Swapping side chains on a minibinder for a DUF2004 protein

Our target is a DUF2004 domain-containing protein from Bacillaceae.

Here is its sequence: MEEFVEWFVHMMKSKFGVEVQPERIGSESTELYHDEIDEALIPPNHLEKLPDPLLFQTLIYIDEEENEWIAGIVINEFSKEWLYIVWLKNGEAVSYSFLD

And here is the starting minibinder: MPSRYRNRRIILLRSKDGRGVLVIHYDEERDRVIVLLYDAVTDEVLVKVYEGVDSEEEYRRISDEVRREYRKEFRGYGRIPFSVRLKLRRKLD

This is the structural model for those sequences.
Amino acid sequence: MEEFVEWFVHMMKSKFGVEVQPERIGSESTELYHDEIDEALIPPNHLEKLPDPLLFQTLIYIDEEENEWIAGIVINEFSKEWLYIVWLKNGEAVSYSFLD
Amino acid sequence: MPSRYRNRRIILLRSKDGRGVLVIHYDEERDRVIVLLYDAVTDEVLVKVYEGVDSEEEYRRISDEVRREYRKEFRGYGRIPFSVRLKLRRKLD
Repeated sequence: MEEFVEWFVHMMKSKFGVEVQPERIGSESTELYHDEIDEALIPPNHLEKLPDPLLFQTLIYIDEEENEWIAGIVINEFSKEWLYIVWLKNGEAVSYSFLD
Repeated sequence: MPSRYRNRRIILLRSKDGRGVLVIHYDEERDRVIVLLYDAVTDEVLVKVYEGVDSEEEYRRISDEVRREYRKEFRGYGRIPFSVRLKLRRKLD
């Protein structure tokens, strides 16, 4: 868990210019089937390249302006490698990344 | 490592009309699955608890059954008001 938190703090600052209080970060593990994914959240052409179900590690932060930030990290169940990251601001996807 | 940022095993789905939130939480410490169903019209949370869930296989069986029941109406990841997210998390404590 500390690895995800440290990464999230770094990325929020470097990517969005948001200073994060680590103790206020929420962290959740979840599994979502492909048919549970709204195409507005993950494009179908990205989704088809990812496992079904998706194993997500999510990090959630509410900034001082009450914006909700979520990083959803798709993780390979067996290798624990990070496969894909989607960033959401107020429920809207703002960035996608495939990781090799 | 007790106490840092406790990671919760949660499935969170939103209804297509935006009125409902379905949460499935595997509380491994207490061998139970907690299902929450929030309705924005009533602002109430219905709670269902499955006891004796002491294996990953049993958890997956229960979670898949619940998801199948609500599958046509609920989808993952969407905007959930912060007050609602807090209300749901408090029910899991």

Every structure and every change in binding that follows is a prediction, and none has been measured.

We begin with R67M, in the binder's first helix, and the predicted effect is strongly negative. The arginine forms a salt bridge with target E36, lies against Y33 and hydrogen bonds to the backbone of E31. Methionine has length but no charge or hydrogen-bond donor, which probably explains why this variant cannot be placed reliably. The starting design remains the template, meaning the best design so far, on which each variant is built.

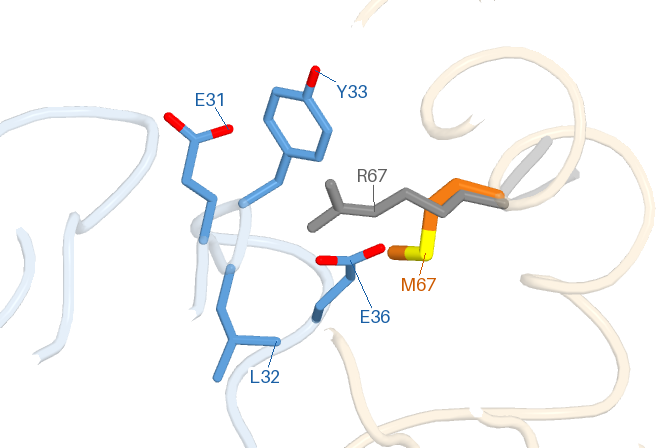
R67M, with the old side chain in gray, the new one in orange, and target E31, L32, Y33 and E36 in blue. Dashes in these pictures mark polar contacts in a single prediction; the text counts only contacts that most of the models share.

Next is N7L, in the loop before the first strand, and its predicted effect is negative. The asparagine hydrogen bonds to target S27, S29, Q57 and the backbone of E28. Leucine is similar in size but offers these polar groups nothing, and the binding mode becomes uncertain. We keep N7.

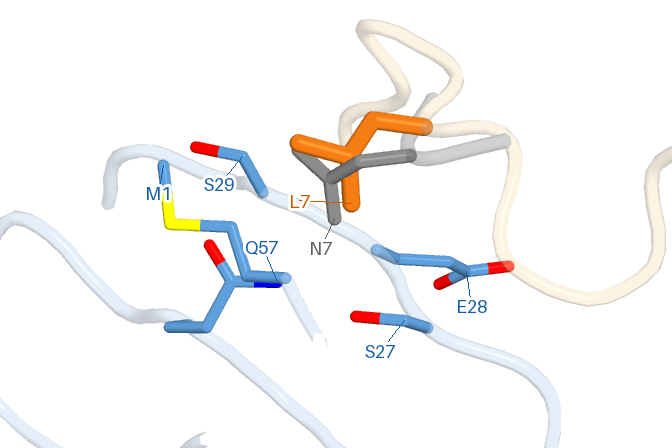
N7L beside target M1, S27, E28, S29 and Q57.

For L12W, on the first strand, the predicted effect is positive. The leucine only grazes target T30, whereas tryptophan reaches E28 and hydrogen bonds to it, so the ring's NH is a likely source of the gain. Elsewhere, binder Y5 picks up a contact with target E2, and binder R79 with target G91. W12 joins the template.

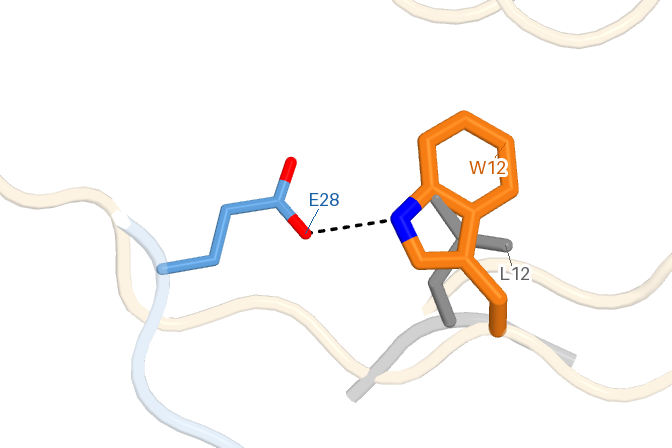
L12W with target E28.

R8Q/F82R changes the opening loop and the second helix together, with a positive predicted effect. Position 8 makes the same backbone hydrogen bonds to target S27 and S29 as before. At 82, arginine keeps phenylalanine's contact with target I62 and adds a salt bridge to E66. That is the more visible change, though this variant alone cannot divide the credit. Both swaps carry forward.

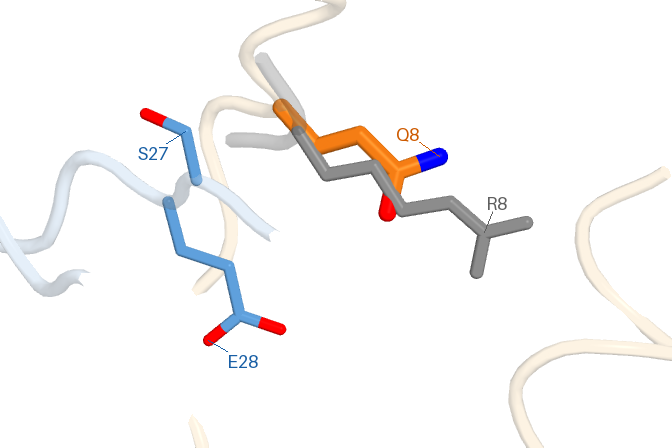
R8Q next to target S27 and E28.

With E56K/R85M, a swap in each helix, the predicted effect is strongly negative. Binder E56 has no steady partner on the target, and R85 only brushes target E28 and E68, so the contacts do little to explain why no convincing complex emerges. Losing a positive charge near those glutamates may matter, but either swap could be responsible. The template stands.

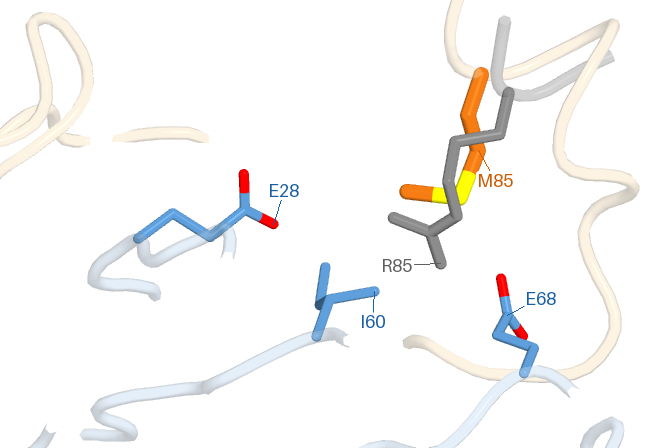
R85M near target E28, I60 and E68.

Now take R82E/R85K, both in the second helix. The predicted effect is neutral. Glutamate at 82 gives up the contacts with target I62 and E66 and sits near the like charge of E68, while lysine at 85 forms a salt bridge with that same E68. Loss and gain may cancel, and neither swap is kept.

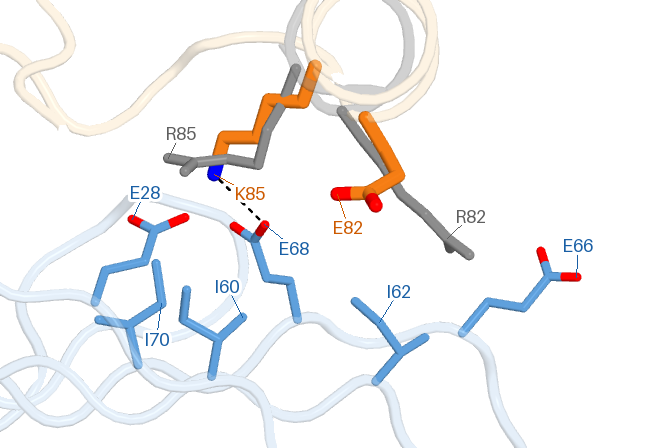
R82E/R85K among target E28, I60, I62, E66, E68 and I70.

On the first strand, I10N/W12K has a negative predicted effect. Locally it looks reasonable: asparagine preserves the backbone bonds to target S29 and T30 and adds a hydrogen bond to E28, and lysine replaces tryptophan's hydrogen bond with a salt bridge. But binder R89 loses its own bridge to target E28, and binder R82 lets go of target I62 and E66. Perhaps the new side chains compete with the second helix for E28. We stay with I10 and W12.

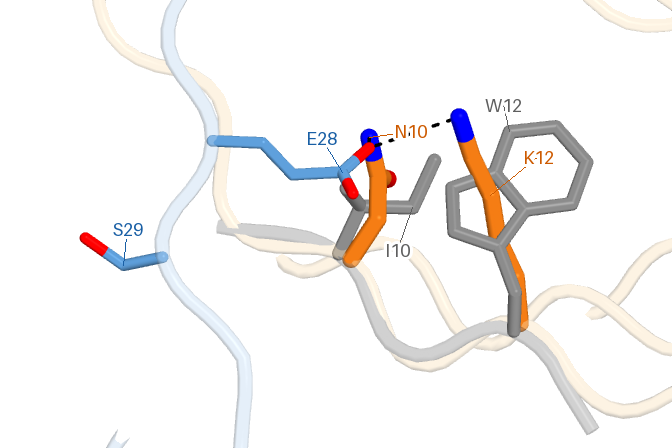
I10N/W12K with target E28 and S29.

Q8R restores the original loop residue, and the predicted effect is neutral. The bonds to target S27 and S29 run through the backbone and survive with either side chain. This suggests that the earlier gain from R8Q/F82R comes mainly from position 82. The template retains Q8.

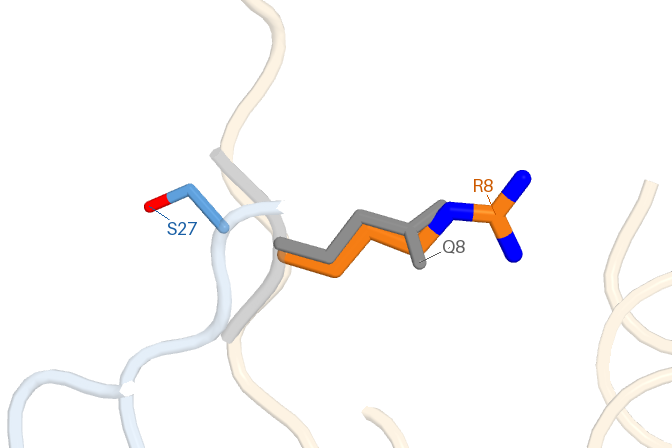
Q8R alongside target S27.

Q8H/I11Y pairs a loop swap with a strand swap, and here the predicted effect is strongly negative. Binder I11 makes only glancing contact with target T30, E31 and L32, and the variant has no dependable placement. Tyrosine may be too bulky there, or histidine may disturb the backbone pairing at position 8. We cannot separate the two, and both are dropped.

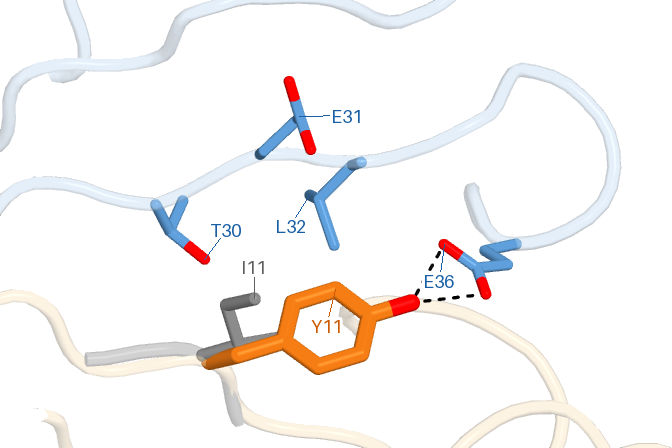
I11Y near target T30, E31, L32 and E36.

Back in the first helix, the predicted effect of R67Y is strongly negative. A tyrosine could in principle stack against target Y33, but it cannot replace arginine's salt bridge to E36, and the docking becomes unreliable. Taken with the methionine result, this suggests that the site needs arginine's charge and hydrogen bonding as well as its bulk. R67 stays.

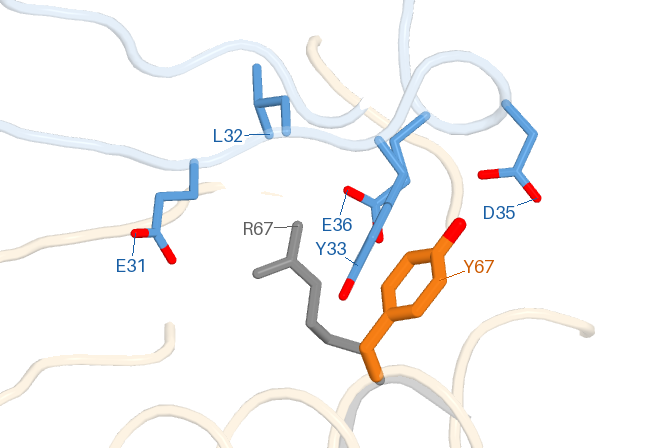
R67Y with target E31, L32, Y33, D35 and E36.

Q8R/G78L alters two loops, for a predicted effect close to neutral. Position 8 again keeps its backbone bonds. Glycine 78 has no steady contact, while leucine settles against a hydrophobic patch of target L41, F56, T58 and L88. However, binder Y77 loses target L41, and binder R71 loses its salt bridge to target D35. The new packing seems to come at the price of existing contacts, and the template is unchanged.

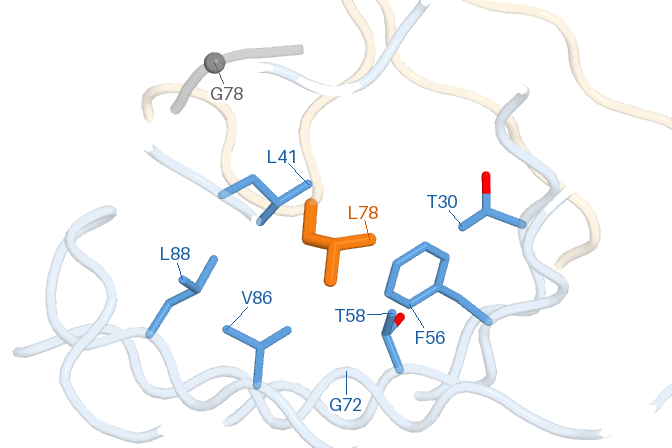
G78L among target T30, L41, F56, T58, G72, V86 and L88.

R89Y, in the second helix, gives a positive predicted effect. A salt bridge to target E28 becomes a hydrogen bond, and binder R79 gains a salt bridge to target E92. As at position 12, an aromatic hydrogen-bond donor appears to suit E28, although the benefit could partly be indirect. Y89 goes into the template.

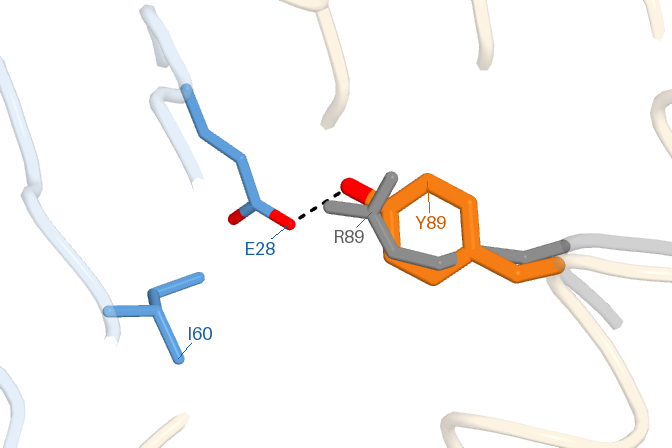
R89Y beside target E28 and I60.

For D64E/R82E, spanning both helices, the predicted effect is positive. The longer acid at 64 still hydrogen bonds to target Y33, and glutamate at 82 still rests on target I62, without the bridge to E66. The binder also shifts as a whole. Its M1 and S3 now pair through the backbone with target R24 and E23, and its R6 meets target M1. In exchange, binder Y5 leaves target V5, and binder N7 loses side-chain contact with target S27.

The gain may come from this rearrangement, and neither swap can claim it alone. Evidently the E66 bridge is dispensable, so position 82 may simply favor a long polar side chain over phenylalanine. Both swaps are adopted.

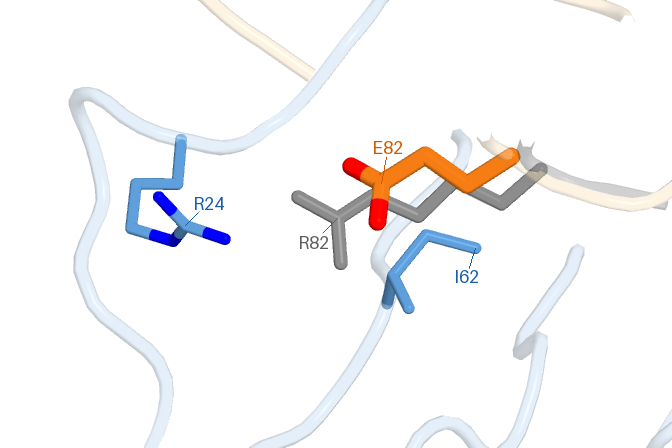
R82E with target R24 and I62.

W12K/I80N changes the first strand and the loop before the second helix. Its predicted effect is strongly negative. It removes tryptophan's hydrogen bond to target E28, along with an isoleucine that only skims target E68, and leaves no well-defined complex. Both variants carrying W12K do badly, which casts suspicion on lysine, but each has a second swap. We keep the template.

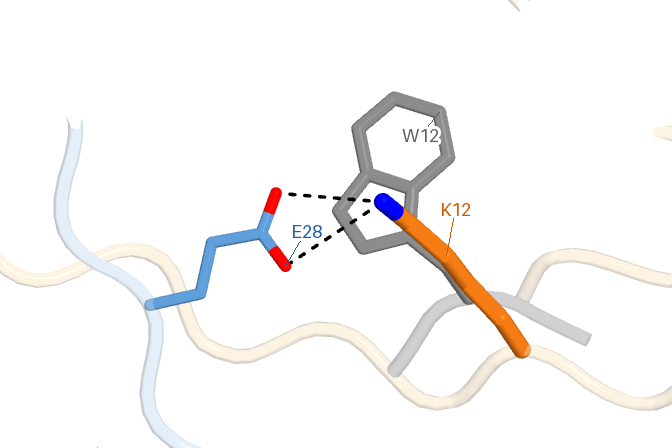
W12K next to target E28.

With R6L/R67V, in the opening loop and first helix, we get a strongly negative predicted effect. Binder R6 lies against target M1 and V5 and hydrogen bonds to the backbone of P22 and I25, while binder R67 holds target E31, Y33 and E36. Hydrocarbon side chains cannot supply those polar bonds, and the binder's position becomes uncertain. Losing R67 is damaging by itself in earlier variants, so we learn little about R6. Neither swap is retained.

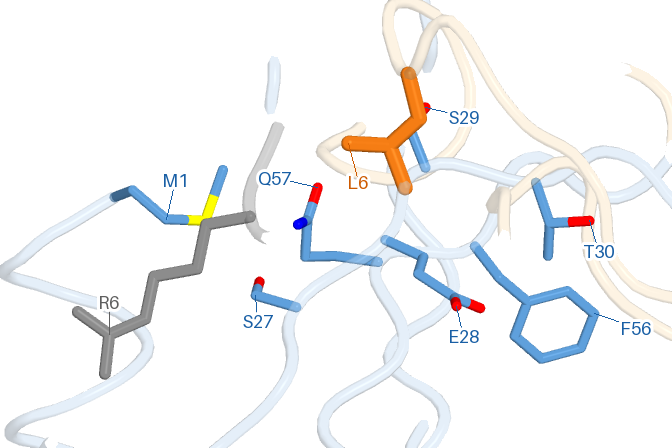
R6L with target M1, S27, E28, S29, T30, F56 and Q57.

Then comes Q8Y/L13N, in the opening loop and first strand, whose predicted effect is strongly negative. In the template, Q8 pairs with the backbone of target S29, and L13 leans on target E36. The variant yields no trustworthy arrangement to inspect. A ring at 8 may be awkward, or asparagine may remove useful hydrophobic packing at 13. Both are set aside.

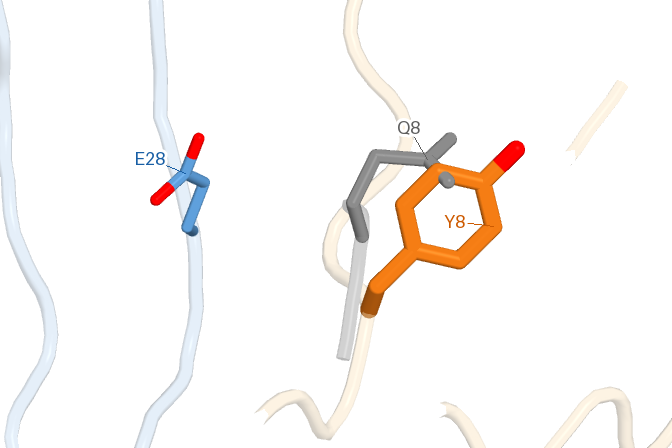
Q8Y beside target E28.

The best design therefore carries R8Q/L12W/D64E/F82E/R89Y, and relative to the start the predicted effect is strongly positive.

Here is its sequence: MPSRYRNQRIIWLRSKDGRGVLVIHYDEERDRVIVLLYDAVTDEVLVKVYEGVDSEEEYRRISEEVRREYRKEFRGYGRIPESVRLKLYRKLD

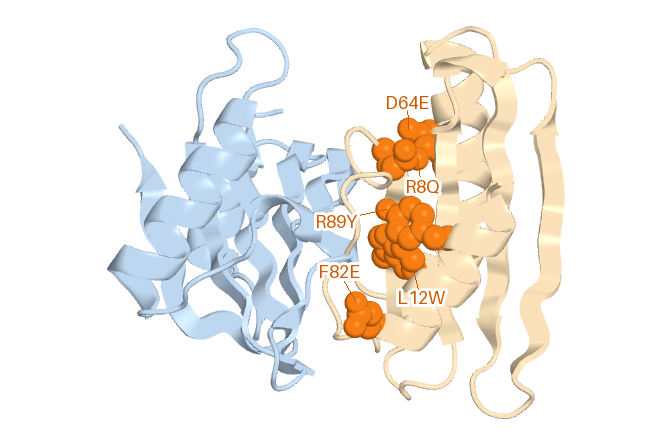
The final complex, with the target in pale blue, the binder in pale orange, and side chains that differ from the start as orange spheres.

So what does this target want from a binder? The predictions favor backbone pairing with the target's stretch from E23 to T30, supplied by binder positions 1, 3, 7, 8 and 10, with asparagine preferred to leucine at 7 and either glutamine or arginine at 8. They favor arginines facing the acidic target residues E31, D35 and E36. Binder R67 has the clearest evidence, while R9, R60 and R71 form further modelled salt bridges. At target E28, they favor aromatic hydrogen-bond donors, namely binder W12 and Y89.

In the final model, binder E64 hydrogen bonds to target Y33, and binder Y77 covers the hydrophobic patch around target F56 and L88. A long polar side chain at binder position 82 rests on target I62, and binder R85 meets the charge of target E68.

Above all, the predictions argue against trading R67 for an uncharged residue. With less certainty, because these swaps come in pairs, they disfavor rings at 8 or 11, lysine at 12 or 56, asparagine at 10, 13 or 80, and losing the positive charge at 85. And they give little reward for a new contact that displaces those already there.